The target is a type II toxin-antitoxin system PemK/MazF family toxin from bacteria.

Target sequence: MPVQAWRVYLIKFPLPDQPGKAITKFAVNLQEGRTIRHSPTMVCVIITTFQSAEPGKLYPTDVILTPEESGTKFGAKVLCNQIHTIDKPMIIDFKYRLSPATMREIDERLLLGVGIIKIEDLESETE

Starting nanobody binder, numbered sequentially along the chain: QVQLQESGGGLVQAGGSLRLSCAASGNTYSLRYMGWYRQAPGKEREFVAAIFTTGSANYADSVKGRFTISRDNAKNTVYLQMNSLKPEDTAVYYCASGVTDYWGQGTQVTVSS

Modelled complex:
């Protein structure tokens, strides 16, 4: 299957209320193939690293990343309700690629995050 | 549509052991990060331990070294082995799915001195 692998990047994320300031974030590219190759921008969702053994609040739109998958001590979550478009010059570095199973979960949670489906639609999992 | 059923609680003397079980059914990716919380009377619910499908686990500092979380992915069952129990471990223990509001009904653990 010719599926573009979903890649995690380190990005400079502008702070709208502090001109000239940015914070570093991890982000998952949501685009594939020709779209990402020829675009001056990347459409992405934000990753938050767990800061301790106890995760913070977890929402139905979150996709959990294991410590092994994310290369983090405690794990991470993909915030599928936080969709952004960033300029490619704001991309600092490539970090890692997500598994096909994780990419399918992100796709499903994006539909939830933008209101196309409801949580009960996801609870009817077939595989 | 996740259902969680805890079992294995009971009364035990300090220094003893118990093994809690949580049988889960429902959406499998809602079960990717499962764990245990506990609540003593008059206190807020606190995190105990959680485990990913890969077997990687996170523990609260207060139980690290004494408690071990594990899972059987074929049975969608999560276990909490609690050793060297102390009176301060007395609480209702709840199984939880990590990305949702799904909780079990809880199982009482009482550690007597």
């Amino acid at each position: 299957m010719p599926v573009q692998a979903w890649r995690v990047y380190l990005i400079k994320f502008p702070l709208p209320d502090q001109p000239g300031k940015a914070i570093t974030k991890f982000a998952v590219n949501l685009q594939e193939g020709r779209t990402i190759r020829h675009s001056p921008t990347m459409v992405c969702v934000i990753i938050t690293t767990f800061q301790s053994a106890e995760p913070g609040k977890l929402y139905p739109t979150d996709v959990i990343l294991t410590p092994e998958e994310s290369g983090t001590k405690f794990g991470a979550k993909v915030l599928c309700n936080q969709i952004h478009t960033i300029d490619k010059p704001m991309i600092i570095d490539f970090k890692y690629r997500l598994s096909p199973a994780t990419m399918r979960e992100i796709d499903e949670r994006l539909l939830l995050g933008v209101g196309i489906i409801k949580i009960e639609d996801l609870e009817s999992e077939t595989e | 549509q996740v259902q969680l059923q805890e079992s294995g609680g009971g009364l035990v003397q300090a220094g003893g052991s118990l093994r809690l079980s949580c049988a889960a059914s429902g959406n499998t990716y809602s079960l990717r990060y499962m764990g245990w919380y506990r609540q003593a009377p008059g206190k807020e619910r606190e995190f105990v331990a959680a485990i990913f499908t890969t077997g990687s686990a996170n523990y609260a500092d207060s139980v690290k070294g004494r408690f071990t979380i594990s899972r059987d992915n074929a049975k969608n069952t999560v276990y909490l082995q609690m050793n060297s129990l102390k009176p301060e471990d007395t609480a209702v223990y709840y199984c939880a799915s990590g990305v949702t509001d799904y909780w079990g009904q809880g199982t009482q653990v009482t550690v007597s001195s």

Every structure and effect here is a computed prediction, with no experimental confirmation.

## Design 1

How would you classify the effect of R to K at binder position 32, in CDR1, on affinity: enhancing, neutral or detrimental?

Prediction: Enhancing. K32 keeps the salt bridge to the target's helical E105 and adds contact with strand residue I64, including a backbone hydrogen bond. Lysine's compact charged tip may suit both partners at once. This becomes the running best.

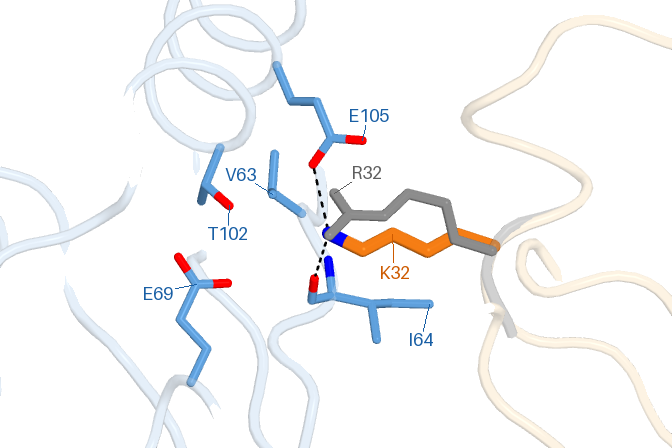
R to K at position 32, with the old side chain gray, the new one orange, and target residues including I64 and E105 blue. These views use one predicted model apiece and draw its polar contacts as dashes; the text follows the consensus of the predictions, so the two can differ.

## Design 2

If we change N to S at position 58 (CDR2) and V to T at position 99 (CDR3), do we lose affinity?

Prediction: Yes, it falls sharply, and the binder cannot be placed reliably. N58 lay against the target's A53 and F74, hydrogen bonding to the F74 backbone, while V99 only grazed target residues 58 to 60. Serine may be too short for that bond, but either substitution could be responsible. Neither is kept.

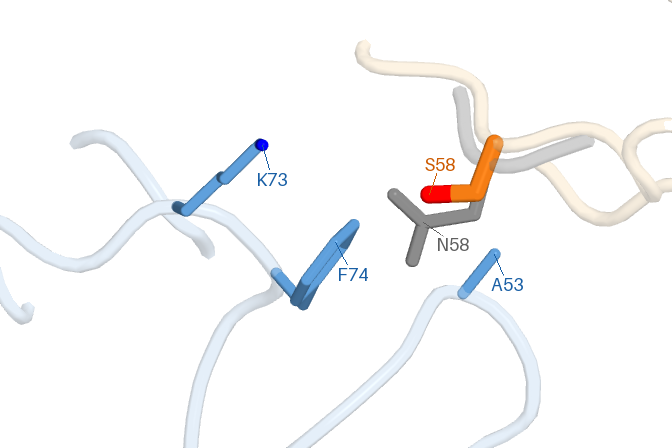
N to S at position 58, near target A53, K73 and F74.

## Design 3

With S to N at position 30 (CDR1) and T to L at position 54 (CDR2), is binding tightened or loosened?

Prediction: Greatly loosened, by the look of it, with no dependable binding arrangement. S30 had no steady contact, whereas T54 rested against the target's T66. Leucine may crowd this polar spot, though the two effects cannot be separated. Both are dropped.

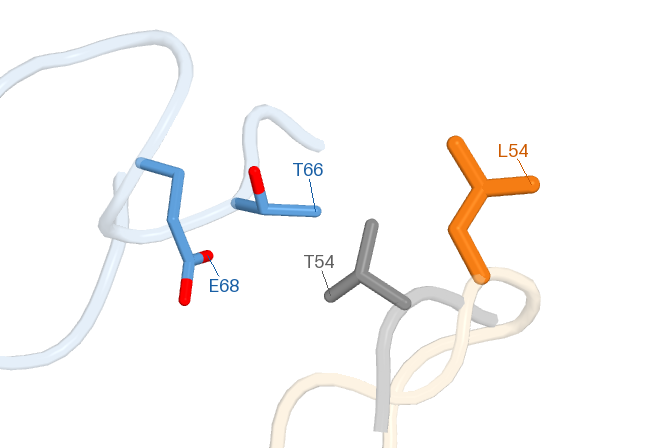
T to L at position 54, near target T66 and E68.

## Design 4

Is Y to M at position 33, in CDR1, enhancing, neutral or detrimental for affinity?

Prediction: Strongly enhancing. Y33 met the target's P55, L58 and I64, and M33 retains only P55 and I64, so the contacts alone do not explain the gain. A slender, flexible side chain may fit this hydrophobic patch better than a ring. M33 joins K32 in the running best.

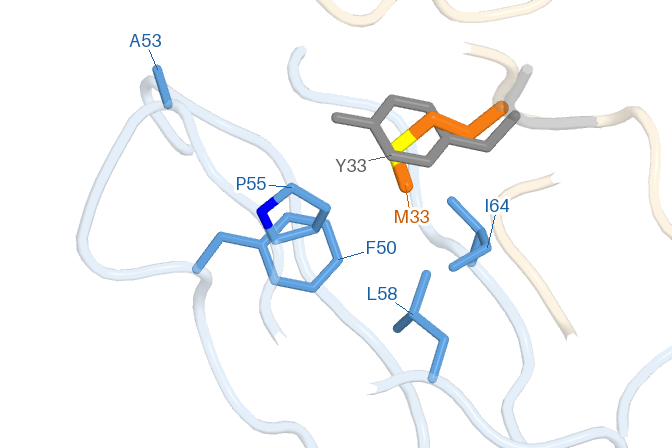
Y to M at position 33, near target P55, L58 and I64.

## Design 5

If we change G to L at position 98 and V to A at position 99, both in CDR3, do we lose affinity?

Prediction: No, we gain it. Glycine only brushed the target's L58, but L98 sits against P55, while position 99 stays in light contact. Elsewhere, the binder's M33 reaches target F50, and its Q1 and Y29 gain hydrogen bonds to the backbone of E125 and P60, respectively, while N27 loses one to L122. Added hydrophobic contact plausibly helps, though credit belongs to the pair. Both enter the running best.

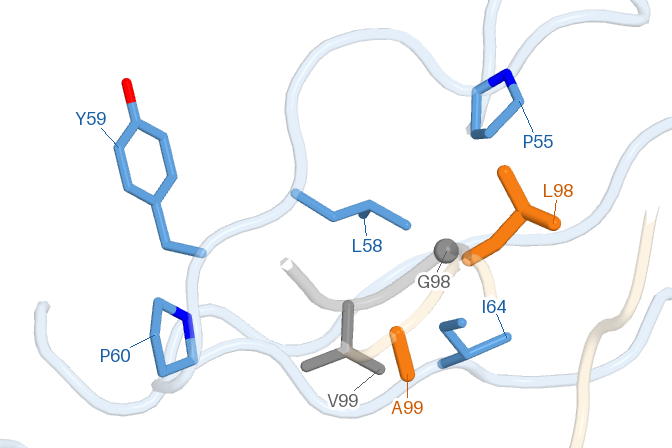
G to L at position 98 and V to A at position 99, near target P55, L58 and I64.

## Design 6

With N to H at position 27 and T to H at position 28, both in CDR1, is binding tightened or loosened?

Prediction: Loosened, it appears. N27 rested on the target's E125, but H27 only skims that stretch, and position 28 still just grazes E105. The binder's Q1 loses its backbone bonds to E123 and E125, and Y29 its bond to P60, suggesting a disturbance beyond the substituted sites. The running best stands.

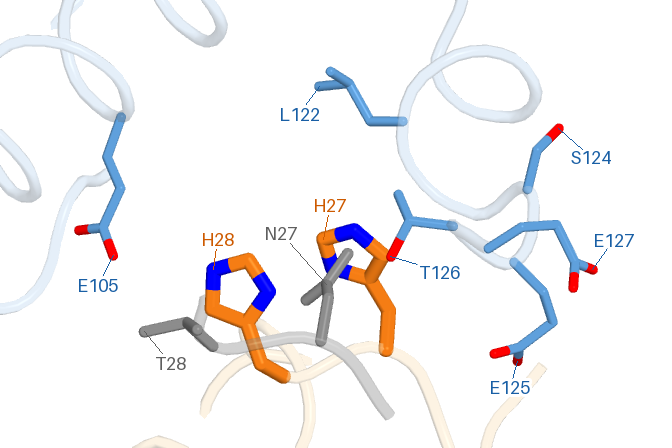
N to H at position 27 and T to H at position 28, near target E105, L122 and E125.

## Design 7

How would you classify S to K at position 56, in CDR2: enhancing, neutral or detrimental?

Prediction: Neutral. K56 keeps serine's contact with the target's P67 but loses its hydrogen bond to E68 and forms no salt bridge in return. That bond seems dispensable, as does the one from binder Q1 to target E125, which also goes. S56 stays.

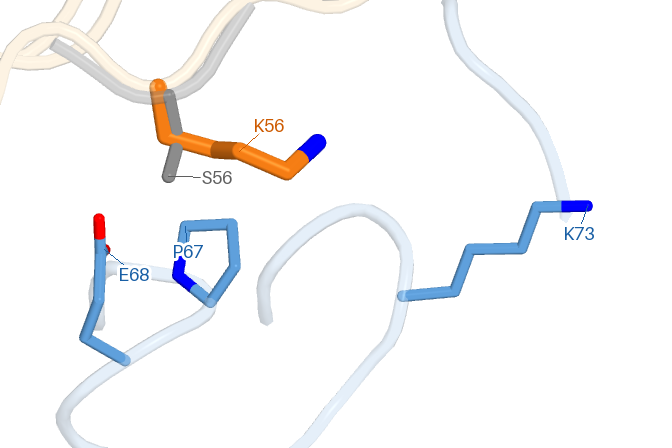
S to K at position 56, near target P67 and E68.

## Design 8

If we change F to T at position 52, in CDR2, do we lose affinity?

Prediction: Yes, a great deal. F52 spans the target's I64, T66 and P67, whereas threonine reaches only T66. The binder's M33 and T54 also lose contact with target F50 and T66, respectively. The broad ring probably both covers this surface and steadies its neighbors. F52 stays.

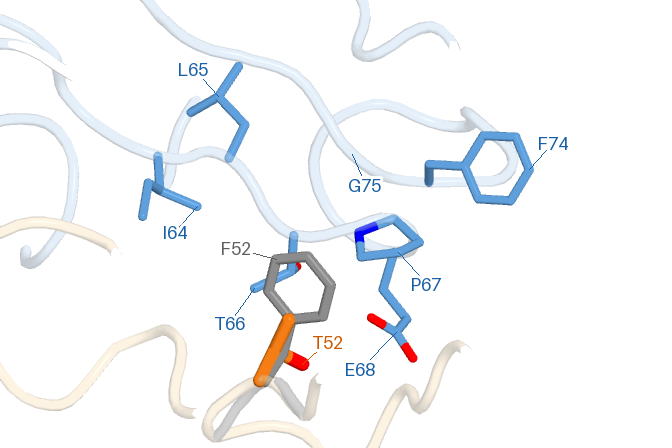
F to T at position 52, near target I64, T66 and P67.

## Design 9

With M to L at position 33 and L to I at position 98, is binding tightened or loosened?

Prediction: Seemingly neither. L33 keeps the target's P55 and I64 but misses F50, and I98 still meets P55. The patch appears to accept similar aliphatic side chains. The running best is unchanged.

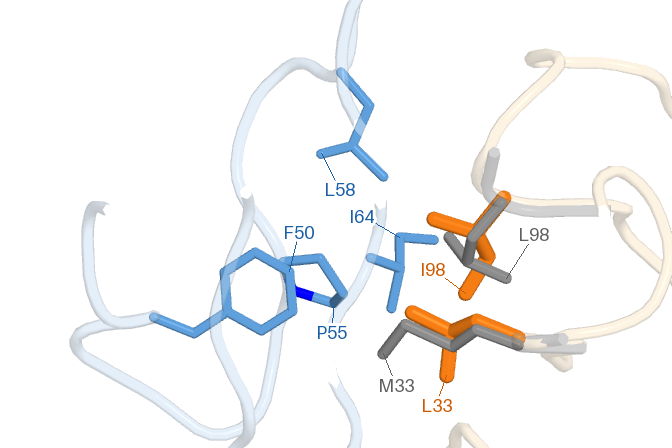
M to L at position 33 and L to I at position 98, near target F50, P55 and I64.

## Design 10

Taken together, are Y to F at position 29 (CDR1) and A to I at position 99 enhancing, neutral or detrimental?

Prediction: Detrimental. Y29 hydrogen bonds to the target backbone at P60 and D62 and lies against D62, V63, E105 and R109. Lacking the hydroxyl, F29 retains only V63 and R109. I99 makes fuller contact than alanine, with target L58, D62 and I64. The lost bonds are a plausible cause, but crowding at position 99 is possible too. Neither is kept.

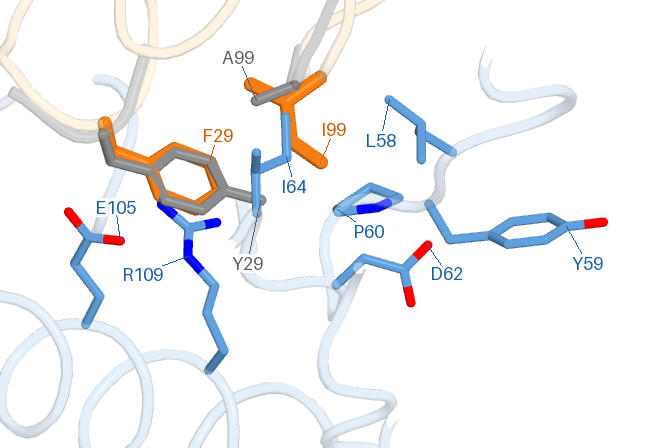
Y to F at position 29 and A to I at position 99, near target P60, D62, I64 and R109.

## Design 11

If we change N to Q at position 27, do we lose affinity?

Prediction: Yes, affinity falls. The longer amide leaves the target's E125 and hydrogen bonds to the backbone of L122 and E123. Meanwhile, binder Q1 loses both backbone bonds and Y29 loses its bond to P60. The new bonds apparently fail to repay those losses. N27 stays.

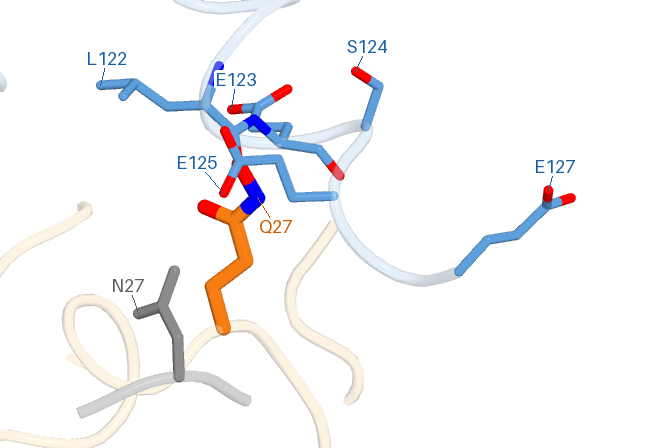
N to Q at position 27, near target L122, E123 and E125.

## Design 12

With Y to Q at position 29 and Y to K at position 102 (CDR3), is binding tightened or loosened?

Prediction: Loosened, by the look of it. Q29 gives up all of tyrosine's contacts and merely brushes the target's E125. Y102 had no steady contact, and K102 only grazes target E123. Position 29 is the likelier cause, though it is not isolated. Both are dropped.

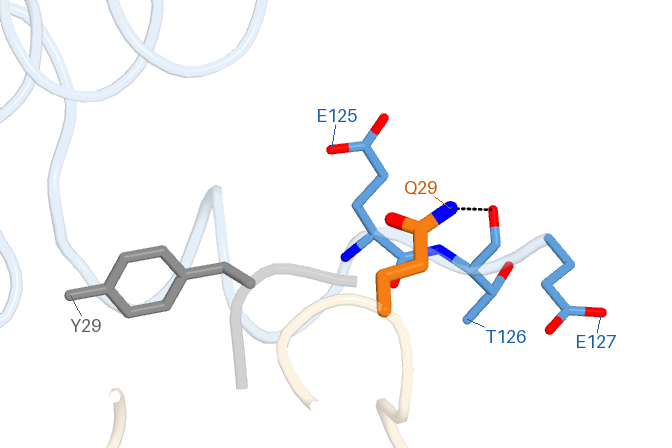
Y to Q at position 29, with the old binder laid onto the new pose, near target E125, T126 and E127.

## Design 13

How would you classify Y to D at position 29 combined with K to Y at position 32: enhancing, neutral or detrimental?

Prediction: Strongly detrimental, leaving no trustworthy model of the complex. In the running best, K32 forms salt bridges with the target's E69 and E105 and hydrogen bonds with T102 and the I64 backbone. Removing its charge, while swapping the Y29 ring for an acid, probably suits this acidic surface poorly. Neither is kept.

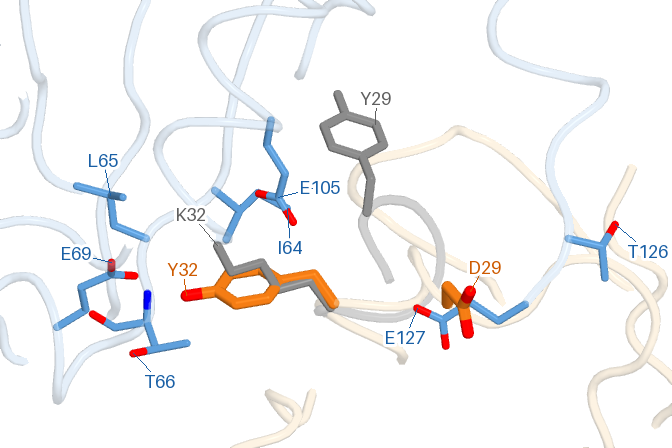
Y to D at position 29 and K to Y at position 32, with the variant laid onto the earlier pose, near target I64, E69 and E105.

## Design 14

If we change Y to H at position 29 and Y to S at position 102, do we lose affinity?

Prediction: Yes, it falls. H29 holds no steady target contact, and position 102 has none before or after. This suggests that a smaller polar ring cannot stand in for Y29, although S102 may contribute indirectly. The running best stands.

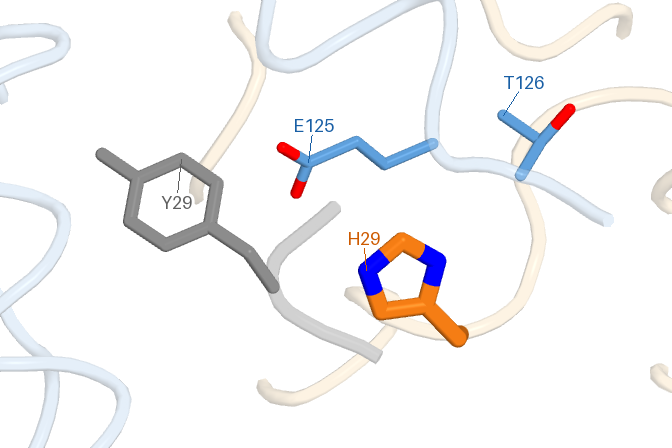
Y to H at position 29, with the old binder laid onto the new pose, near target E125 and T126.

## Design 15

With T to A at position 28, is binding tightened or loosened?

Prediction: Apparently neither. Both residues only skim the target's E105, so threonine's hydroxyl and branching seem to add little. T28 stays.

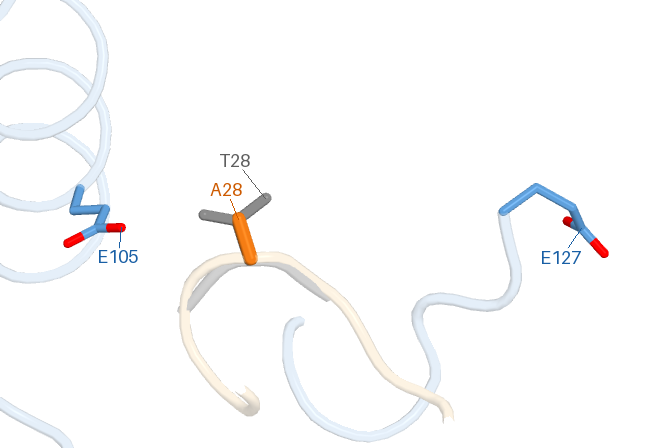
T to A at position 28, near target E105 and E127.

## Design 16

Is L to I at position 98, on its own, enhancing, neutral or detrimental?

Prediction: Neutral. Either isomer lies against the target's P55, so the branch point seems unimportant. This also suggests that L33 in design 9 is tolerated in its own right. L98 stays.

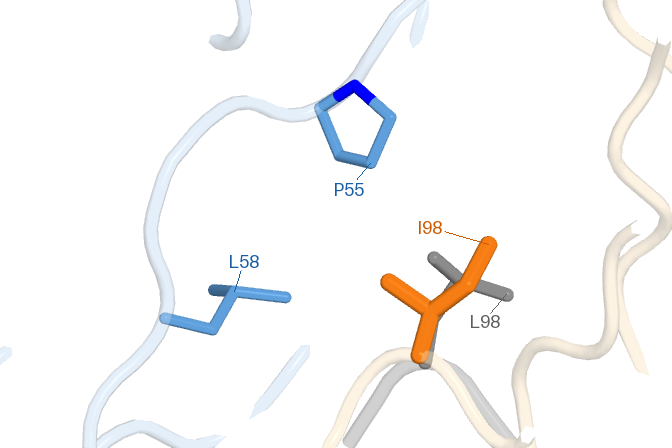
L to I at position 98, near target P55 and L58.

## Design 17

If we change S to L at position 56, do we lose affinity?

Prediction: Yes, affinity falls. L56 touches the target's P67 and E68 but loses the E68 hydrogen bond. Lysine lost that bond harmlessly, so the trouble may be branched, nonpolar bulk beside a carboxylate. Binder N58 also loses its bond to the F74 backbone, and M33 its contact with F50. S56 stays.

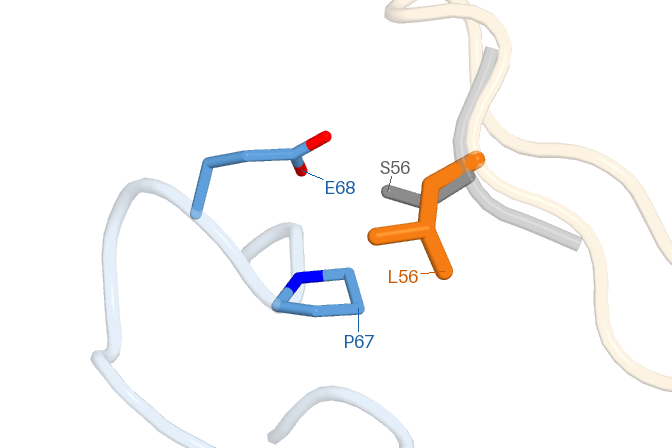
S to L at position 56, near target P67 and E68.

## Design 18

With N to H at position 27 alone, is binding tightened or loosened?

Prediction: Loosened, it seems. H27 trades the target's E125 for hydrogen bonds to T126 and the E123 backbone, and binder F52 gains contact with target F50. Yet the binder's Q1 and Y29 lose the same bonds as in designs 6 and 11, suggesting that larger residues here displace their neighbors. N27 stays.

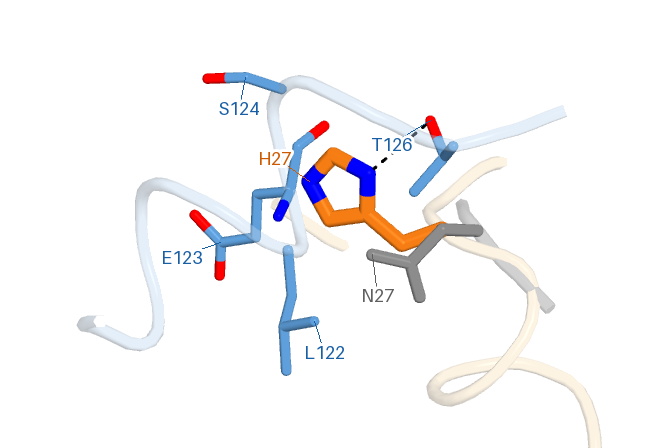
N to H at position 27, with the old binder laid onto the new pose, near target E123 and T126.

## What the predictions favor

The overall best is design 5, carrying K32, M33, L98 and A99. It has a confidently modelled interface and is predicted to bind far better than the start.

Final sequence: QVQLQESGGGLVQAGGSLRLSCAASGNTYSLKMMGWYRQAPGKEREFVAAIFTTGSANYADSVKGRFTISRDNAKNTVYLQMNSLKPEDTAVYYCASLATDYWGQGTQVTVSS

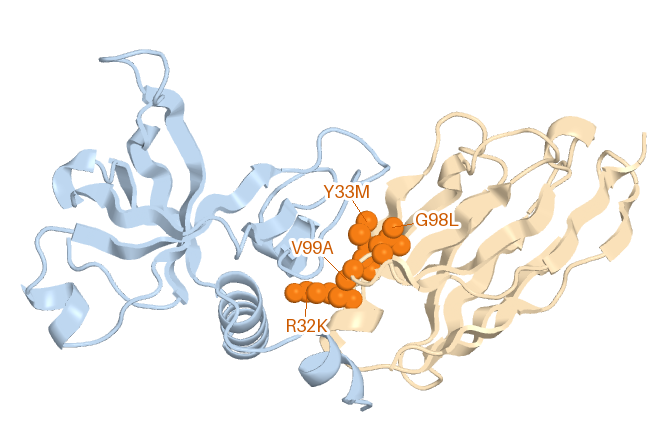
The final complex, with the target pale blue, the binder pale orange, and side chains that differ from the start as orange spheres.

The predictions favor hydrophobic cover around the target's P55, I64 and P67: methionine or leucine at binder position 33, leucine or isoleucine at 98 alongside a small A99, and a broad phenylalanine at 52. They favor lysine at 32, between the target's E69 and E105. Tyrosine at 29 appears to supply both a ring and backbone hydrogen bonds, although it is only ever replaced alongside another substitution.

At the edges, they favor keeping the binder's N27 and, less certainly, T54 and N58, while position 28 accepts alanine and 56 accepts lysine. They disfavor glutamine or histidine at 27, a return to tyrosine at 33, threonine at 52, leucine at 56, and any new contact that costs neighboring residues their backbone hydrogen bonds.